The residue that stands out at this site is an arginine: a long, positively charged side chain on a helix of the target, within reach of two of the antibody's heavy-chain loops. The target is an HTH arsR-type domain-containing protein from Sphingomonadaceae, a member of a family of DNA-binding regulators. The binder is an antibody Fv, made of VH and VL. Nothing here was measured in a lab: the structures are computed, and each effect was called from how a structure prediction model scored the interface.

Target sequence: MNALQVMSALAQTSRFEAFRVLVDALPEGMASSDIAAAIDTTPNTMSAHLAILERAGLVSSEKIGRSVIYRAETSTAEGLSEFLAHACQRGRTARKRHPAA
Starting design: VH: QVQLVQSGAEVKKPGASVKVSCKASGYTFLYGMLSWVRQAPGQGIEWMGWIIQFYDVTNYAQKVQGRVTMTTDRSTSTAYMDLRSLRSDDTAVYYCARGAEDFGLDVSNPEGMDVWGQGTTVTVSS VL: DVVMTQSPLSLPVTLGQPASISCRSSQSVSLSKRNRFLNWFQQRPGQSPRRLIYKASNRDSGVPDRFSGSGSGTDFTLKISRVEAEDVGFYYCMQDFYDPTTFGGGTKVEIK

Modelled complex:
């Protein structure tokens, strides 16, 4: 998992909100136009944001009939959370080994 | 000044490929978005796709899906559109145009297709 | 795909007189009612397109104030208050609300 890529993909208001909306829509997912409506942006702009999120592994897409349905990949976000928690734990563990050297 | 300068005219046979370049100057190329369109002789403008440079993501028009690849070279601030398996109905003037969507890295130009290249004529004939 | 329909297809005008070009979209291209994703382009003979108007009514830098845009929802208009010889060419509307981006078929403006 590329933590910087995941953080970069989430570091924009519309992409962050789109991810949250998609988490709440699991397991069904949502079409791009419905996501765009939910966060008050255009479907064209949302398609670009979803392409960025998908490249980072934060969402996936599936063609169902004539629609493309997007779903959040919560494991990617959970991976980032674990990465950050581990990084902070290393700092605290390192301080315990050398607290007032 | 923002400029997009395209490569020169090409004459190709059916089945060949063409790669059109679009060199950008006057703005931060990496944080941008570029669209490619074409205009057949005596006809209107048809959108072909876009690329967002920083994220290296593309979106292609369904009509050319599978035959087109859009790429960039960050070191030269140049975008490329490669169209394969050319047919006579691919004869057109091809344009690159700057798309200025806010993608989280640069918010300076949110409106699309504000600056256009001069065009590249591609003629496909037997 | 959103179909953009322009009228008229050909618009002969007299120098110094007003001209009006209509663009109708098959679906609304307005977000919330005031943010309208409709653009106008001018293509002079032998040249690349040049954006004139963005978000329905905003003129680009360097575009003469005789050009104005209006409309909302599905119906949009480009007006030239007094046509000059340099205004000859094709005019295209474009929506960038829906994917894919789509253009109108064009309107040829010529001096009669």
């Amino acid at each position: 998992m590329n933590a910087l890529q995941v953080m970069s993909a989430l570091a924009q208001t519309s992409r962050f909100e789109a991810f949250r909306v998609l988490v709440d829509a699991l397991p069904e997912g949502m079409a791009s136009s419905d996501i765009a409506a939910a966060i008050d942006t255009t479907p064209n702009t949302m398609s670009a944001h979803l392409a960025i999120l998908e490249r980072a592994g934060l969402v996936s897409s599936e063609k169902i009939g004539r629609s493309v349905i997007y779903r959040a990949e919560t494991s990617t976000a959970e991976g980032l959370s674990e990465f950050l928690a581990h990084a902070c734990q290393r700092g605290r563990t390192a301080r315990k080994r050398h607290p007032a050297a | 000044q923002v400029q997009l300068v395209q490569s020169g005219a090409e004459v190709k046979k059916p089945g060949a490929s063409v790669k059109v370049s679009c060199k950008a100057s006057g703005y931060t190329f990496l944080y941008g978005m570029l669209s490619w369109v074409r205009q057949a002789p005596g006809q209107g403008i048809e959108w072909m796709g876009w690329i967002i440079q920083f994220y290296d993501v593309t979106n292609y028009a369904q009509k050319v899906q599978g035959r087109v690849t859009m790429t960039t070279d960050r070191s030269t601030s140049t975008a490329y559109m490669d169209l394969r398996s050319l047919r006579s109905d691919d004869t057109a003037v091809y344009y690159c145009a700057r798309g200025a969507e806010d993608f989280g890295l640069d918010v300076s130009n949110p409106e699309g297709m504000d600056v256009w290249g001069q065009g590249t004529t591609v003629t496909v004939s037997s | 795909d959103v179909v953009m329909t322009q009228s008229p297809l050909s618009l002969p005008v007299t120098l110094g007189q007003p001209a009006s070009i209509s663009c109708r979209s098959s679906q609304s291209v307005s977000l919330s009612k005031r943010n309208r994703f409709l653009n106008w382009f001018q293509q002079r003979p032998g040249q690349s397109p040049r954006r004139l108007i963005y978000k329905a009514s905003n003129r680009d830098s360097g575009v003469p104030d005789r050009f104005s845009g209006s409309g909302s929802g599905t119906d949009f208009t480009l007006k030239i208050s007094r046509v000059e010889a340099e205004d000859v060419g094709f005019y295209y509307c474009m929506q960038d609300f829906y994917d894919p981006t789509t253009f109108g078929g064009g309107t040829k403006v010529e001096i009669k």

Residues are numbered sequentially along each chain. The arginine is the target's R15. In the starting model, VH Y55 hydrogen-bonds to it and also rests against the target's I52. Next door, VH D56 forms a salt bridge with a second target arginine, R55, while VH V57 lies against A51, I52 and R55. VH W50 and F103 cover the small, greasy patch around A48. VL takes the other side, a polar stretch running from T41 to S47. There, L31 sits on T41, F37 on T42, F97 on T42 and P43, Y98 on P43, and D99 on N44 and S47. The backbone of VL F97 also hydrogen-bonds to the backbone of N44. This was the first baseline.

The first mutant carried two swaps, VH N109D and VL F37Y, and it was a better predicted binder than the baseline. VL position 37 stayed against the target's T42, now with a hydroxyl on its ring, while VH D109 only grazed T45, where N109 had made no steady contact. A polar edge on the ring may suit a threonine, but the contacts changed too little to say which swap helped. Both were carried forward.

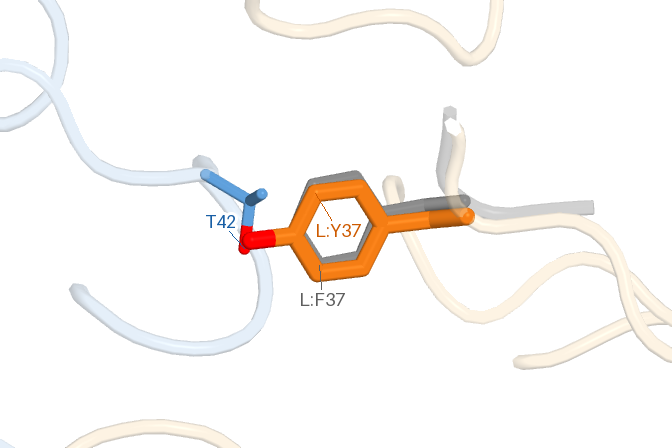
Close-up of VL F37Y beside the target's T42, with the old side chain in gray, the new one in orange and the target's residue in blue. The close-ups each come from a single predicted structure, whose polar contacts are dashed; some don't hold up in repeat predictions, and the text doesn't count them.

Next came VL T101H, alone, and it was strongly disfavored by the calculation. The threonine had only brushed the target's N44. The histidine could not be placed reliably, so no new contact explains the size of the drop. Its bulkier ring may simply be too large for a spot that held a small side chain. The baseline kept T101.

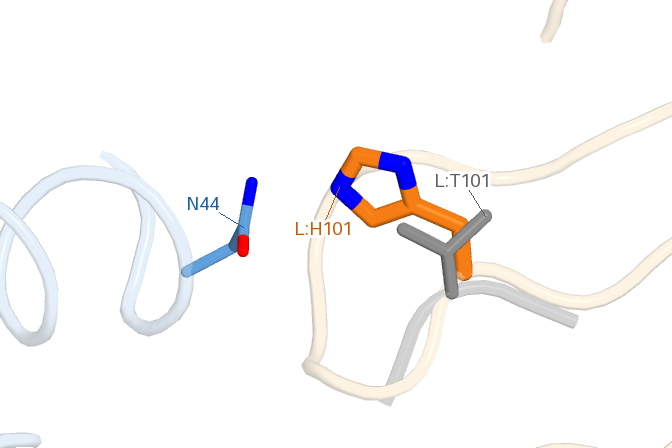
Close-up of VL T101H and the target's N44.

The mutant with VH F103L and VL Y37L ranked lower than the baseline. Phenylalanine 103 had been lying against A48, H49 and I52 of the target, and tyrosine 37 against T42. Neither leucine was positioned with confidence. Both swaps replaced an aromatic ring with a smaller aliphatic chain, which probably cost contact surface, though the result can't be divided between them. The baseline stood.

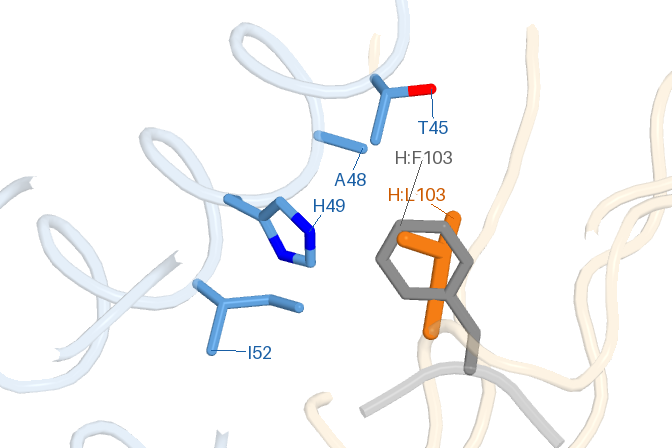
Close-up of VH F103L with the target's T45, A48, H49 and I52.

VH L105K and VL F97Y were swapped in together, and the pair ranked better. Tyrosine 97 kept everything phenylalanine had: the packing on T42 and P43 and the backbone pairing with N44. Lysine 105 skimmed Q12, where leucine had held nothing steadily. Elsewhere, the backbone of VH F103 gained a hydrogen bond to R15, while VH I52 lost its packing on the target's own I52. Both new side chains are more polar than the old ones, which may suit this largely polar surface, but the credit stays shared. Both swaps joined the baseline.

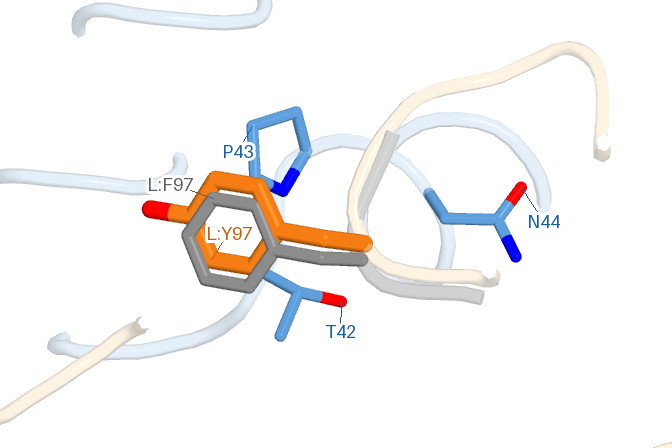
Close-up of VL F97Y with the target's T42, P43 and N44.

With VL Y37N as the only swap, the modelled interaction got weaker. The tyrosine had rested against T42; the asparagine just grazed it, and VL D99 lost its packing on S47. Asparagine is polar but short and has no ring, so it probably covers the threonine less well. Y37 stayed in the baseline.

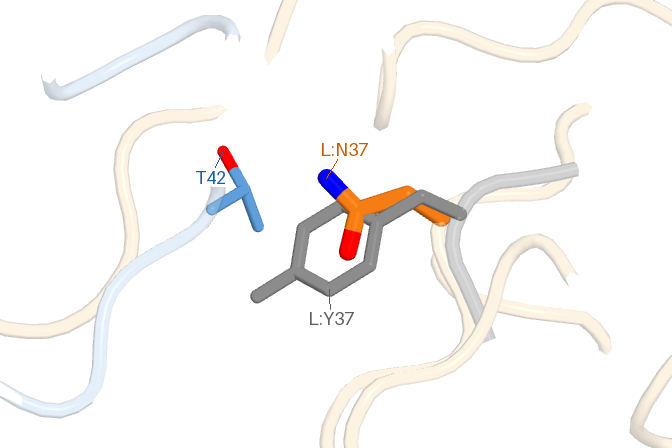
Close-up of VL Y37N beside the target's T42.

The mutant with VL Y97R and VL D99T ranked far worse. In the baseline, Y97 covered T42 and P43 and D99 sat against N44 and S47, so both swaps fell in the heart of the light-chain contact. Neither new residue had a dependable position, which leaves the cause open. Trading a ring for a flexible charged chain is a plausible part of it. Neither swap was kept.

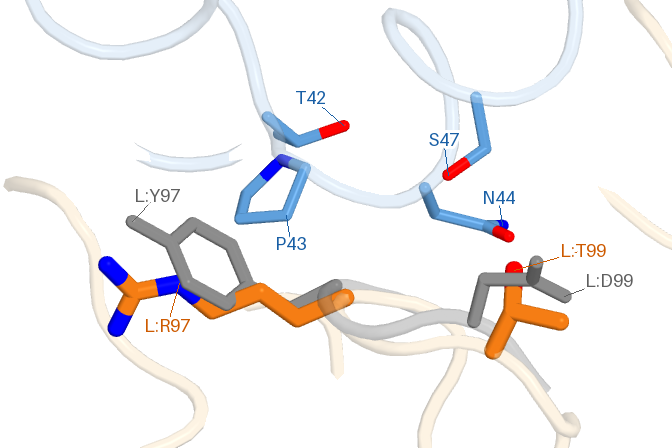
VL Y97R and D99T, with the mutant laid onto the earlier design's pose, near the target's T42, P43, N44 and S47.

VH P110N and VL Y97L together made a much poorer predicted binder. Proline 110 had merely skimmed T45, whereas Y97 held T42, P43 and the backbone of N44. The model placed neither replacement securely. Leucine lacks the ring that covered T42 and P43, which may matter here, but P110N was not tested separately. The baseline was unchanged.

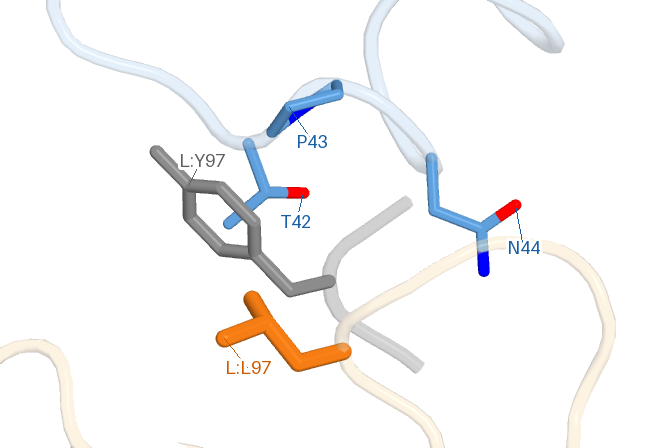
Close-up of VL Y97L with the target's T42, P43 and N44.

VL Y37F and VL Y97L were then combined, and this mutant also fell far below the baseline. Both tyrosines had been in contact with T42. Phenylalanine at 37 keeps the ring and loses only the hydroxyl, while leucine at 97 loses both. The larger chemical change is therefore at 97, but with neither residue confidently placed, that is only a guess at the cause. Both tyrosines remained.

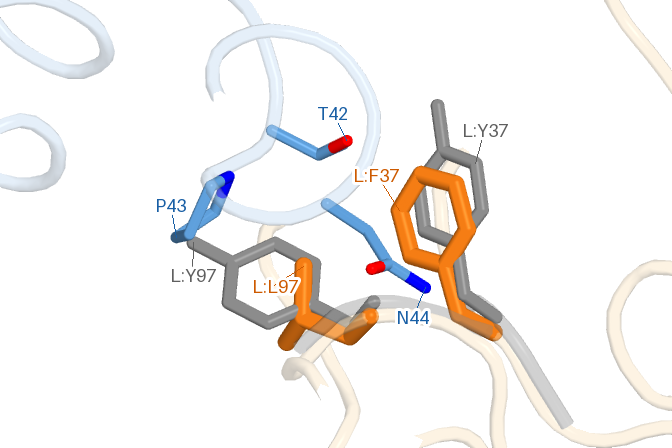
Close-up of VL Y97L and Y37F with the target's T42, P43 and N44.

On the heavy chain, VH I52Y and VH F54L were swapped together, and the calculation strongly disfavored them. The binder's I52 had lightly touched the target's A48 and I52, and F54 had rested on S8. One swap adds bulk where the fit was already light; the other removes a ring. Either could disturb the loop, but no reliable new contacts exist to decide. The baseline kept I52 and F54.

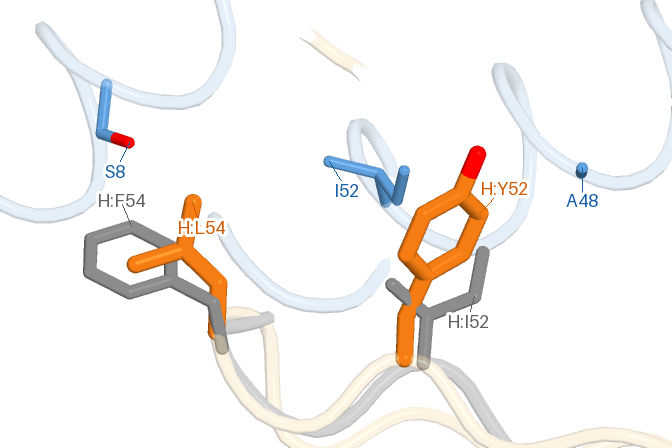
Close-up of VH I52Y and F54L with the target's S8, A48 and I52.

VH Y55R, paired with VL Y37V, ranked far worse. Tyrosine 55 had packed against S8, R15 and I52 and hydrogen-bonded to R15. An arginine there brings a second positive charge close to R15, and like charges repel, which probably hurt. Valine at VL 37 also gave up the ring over T42, so the blame can't be fixed on one swap. Neither was adopted.

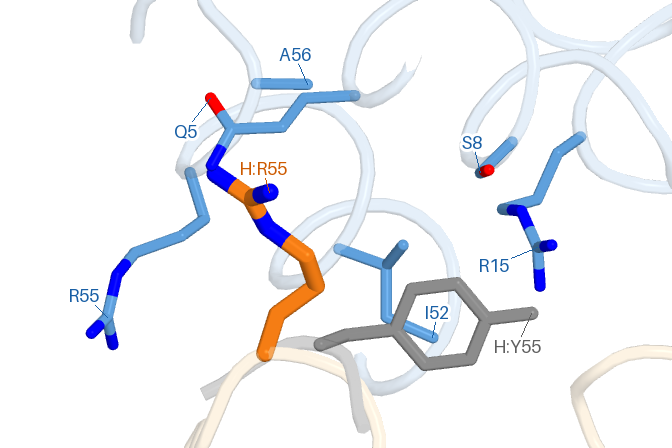
Close-up of VH Y55R with the target's Q5, S8, R15, I52, R55 and A56.

VH G104P and VL L31I gave a mutant that ranked worse, even though its contact list looked richer. The backbone of P104 hydrogen-bonded to R15, where glycine had only brushed A11. Isoleucine 31 touched T42 as well as T41, and the side chain of VH Y55 picked up a hydrogen bond to the backbone of S8. These gains don't explain the lower rank. Proline's rigidity may have strained the loop, but that is conjecture. The baseline held.

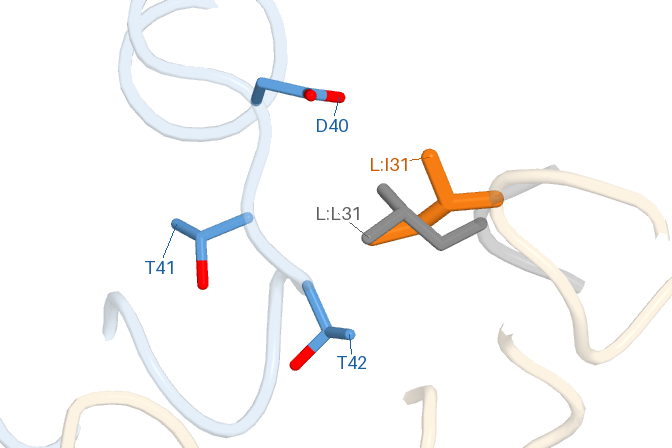
Close-up of VL L31I with the target's D40, T41 and T42.

VH Y55H was made as a single swap, and it was a poorer predicted binder. Histidine still lay against S8 and I52, but the contact with R15 was gone, both the packing and the hydrogen bond. The binder's I52 regained its packing on the target's I52, evidently not enough to compensate. Histidine's smaller ring probably covers the arginine less well. Y55 was retained.

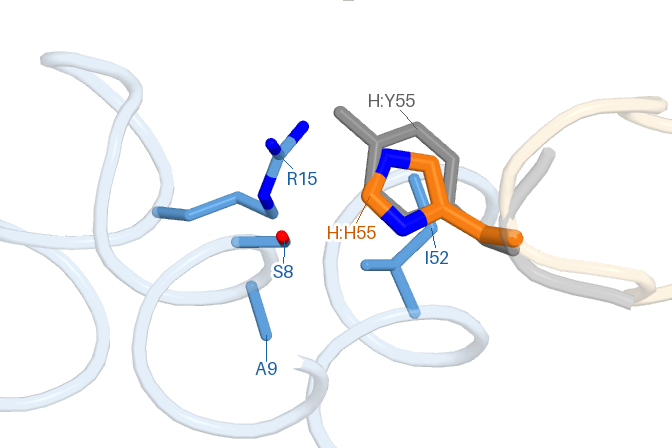
Close-up of VH Y55H with the target's S8, A9, R15 and I52.

The mutant with VL Y37F and VL Y97R ranked far below the baseline. Before the swaps, both tyrosines leaned on T42, and Y97 also held P43 and the backbone of N44. Neither new side chain could be located with any certainty. Once again arginine replaced an aromatic ring with a charged, flexible chain, a likely source of trouble, though Y37F came along with it. Neither swap went forward.

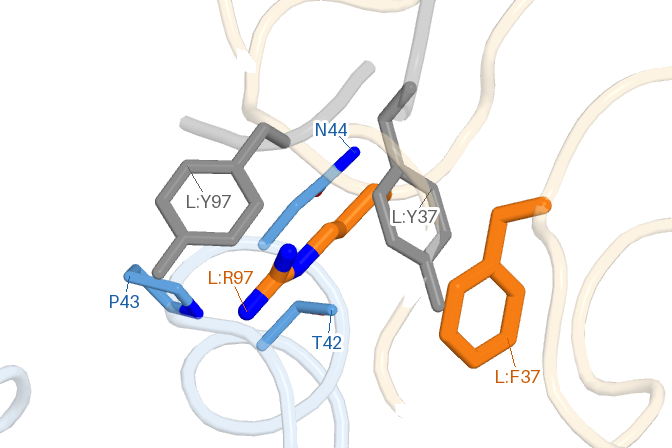
Close-up of VL Y97R and Y37F with the target's T42, P43 and N44.

VH D106F and VL Y97F produced another mutant that ranked much worse. Phenylalanine 97 kept the packing on T42 and P43 and the backbone pairing with N44. On VH, D106 had hydrogen-bonded to Q12, and its phenylalanine replacement only grazed A11 and Q12. The backbone bond from VH F103 to R15 also vanished, although Y55 gained one to the backbone of S8. A greasy ring beside a polar glutamine is a plausible cost, yet losing the hydroxyl at 97 can't be excluded. The baseline kept D106 and Y97.

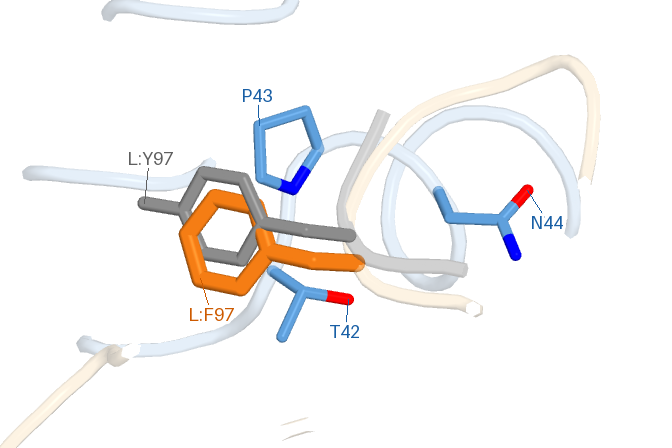
Close-up of VL Y97F with the target's T42, P43 and N44.

VL Y97W and VL D99S came as a pair, and the modelled interaction got far weaker. Tryptophan keeps the aromatic character but is larger than tyrosine, and serine is smaller than aspartate and uncharged. The old residues had covered T42, P43, N44 and S47; the new ones had no trustworthy placement. Excess size at 97 may be to blame, as may the change at 99. The baseline stayed put.

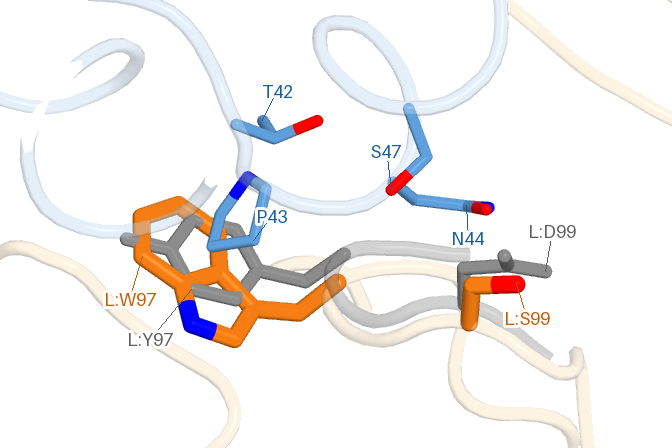
Close-up of VL Y97W and D99S with the target's T42, P43, N44 and S47.

The mutant with VL L31S and VL Y37S ranked about level with the baseline. Serine 31 lost the steady contact with T41, serine 37 merely skimmed T42, and D99 lost its packing on N44 and S47. In exchange, VL N35 hydrogen-bonded to D40 and packed on T42. That replacement contact may have offset the losses. With no gain in rank, the swaps were not carried forward.

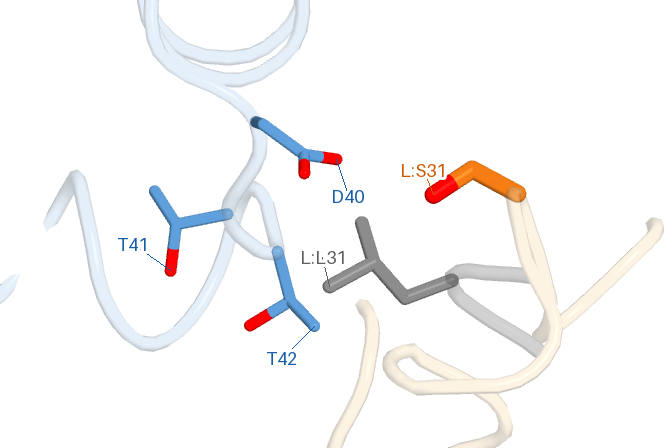
Close-up of VL L31S with the target's D40, T41 and T42.

VH Y55H and VH F103L were combined, and the mutant ranked worse than the baseline. This time histidine 55 kept a hydrogen bond to R15, but not the packing on it. Leucine 103 kept its backbone bond to R15 but lost the packing on A48, H49 and I52. Both replacements are smaller than the rings they displaced, so lost surface is the likely common thread. Y55 and F103 remained.

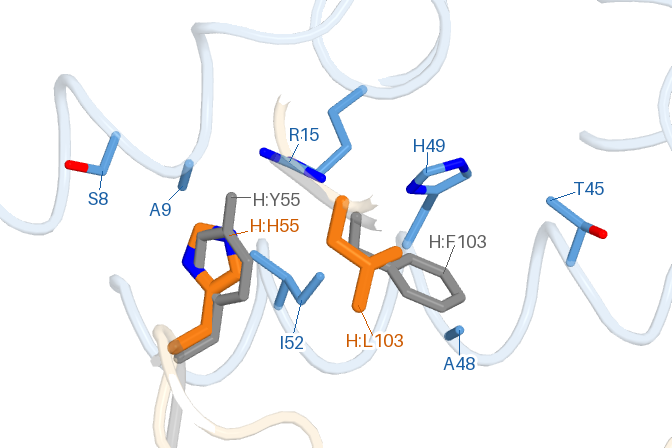
Close-up of VH Y55H and F103L with the target's S8, A9, R15, T45, A48, H49 and I52.

VH G104N, a lone swap, was favored by the calculation over the baseline. Glycine had only brushed A11; asparagine hydrogen-bonded to R15. The binder's I52 again packed on the target's I52, and VL T101 formed a hydrogen bond to N44. A polar side chain within reach of a charged arginine is a sensible match, and here no second swap confuses the credit. N104 entered the baseline.

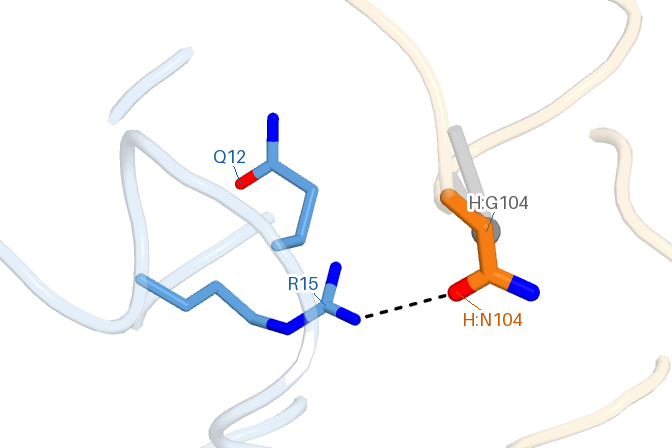
Close-up of VH G104N with the target's Q12 and R15.

That mutant is the overall best. It ranks far better than the starting design, though its predicted interface is only moderately confident. It carries VH G104N, L105K and N109D, and VL F37Y and F97Y.

Final design: VH: QVQLVQSGAEVKKPGASVKVSCKASGYTFLYGMLSWVRQAPGQGIEWMGWIIQFYDVTNYAQKVQGRVTMTTDRSTSTAYMDLRSLRSDDTAVYYCARGAEDFNKDVSDPEGMDVWGQGTTVTVSS VL: DVVMTQSPLSLPVTLGQPASISCRSSQSVSLSKRNRYLNWFQQRPGQSPRRLIYKASNRDSGVPDRFSGSGSGTDFTLKISRVEAEDVGFYYCMQDYYDPTTFGGGTKVEIK

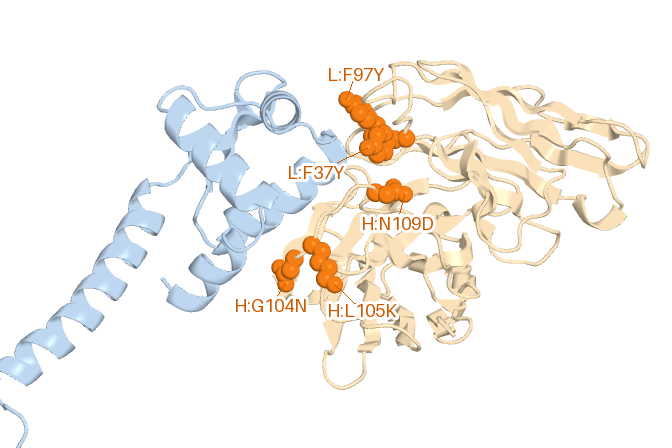
The whole final complex, with the target in pale blue, the binder in pale orange and the side chains that differ from the start as orange spheres.

What does this target want from a binder? Around R15, the predictions favor a tyrosine at VH 55 and a polar, uncharged asparagine at VH 104. Histidine at 55 ranked lower both alone and with F103L, and arginine there came out far worse, though alongside another swap. Beside it, D56 pairs with R55 by charge and V57 adds packing; neither was varied. Over A48 and I52, the predictions lean toward a full aromatic ring at VH 103, since leucine ranked lower both times, always with a partner swap.

On the light chain, tyrosine at 97 looks best for T42 and P43. Arginine, leucine, tryptophan and phenylalanine all ranked far lower there, but never as single swaps, so that preference is strong without being proven. Position 101 favors a small polar threonine near N44, and histidine is best avoided. Tyrosine at 37 is preferred to asparagine, yet the serine pair's level result suggests that neighbors can sometimes cover for it. Aspartate at 99 sits well against N44 and S47, though it was changed only together with Y97. In short, the predictions favor rings that cover the surface, polar groups near R15 and N44, and no added positive charge beside R15.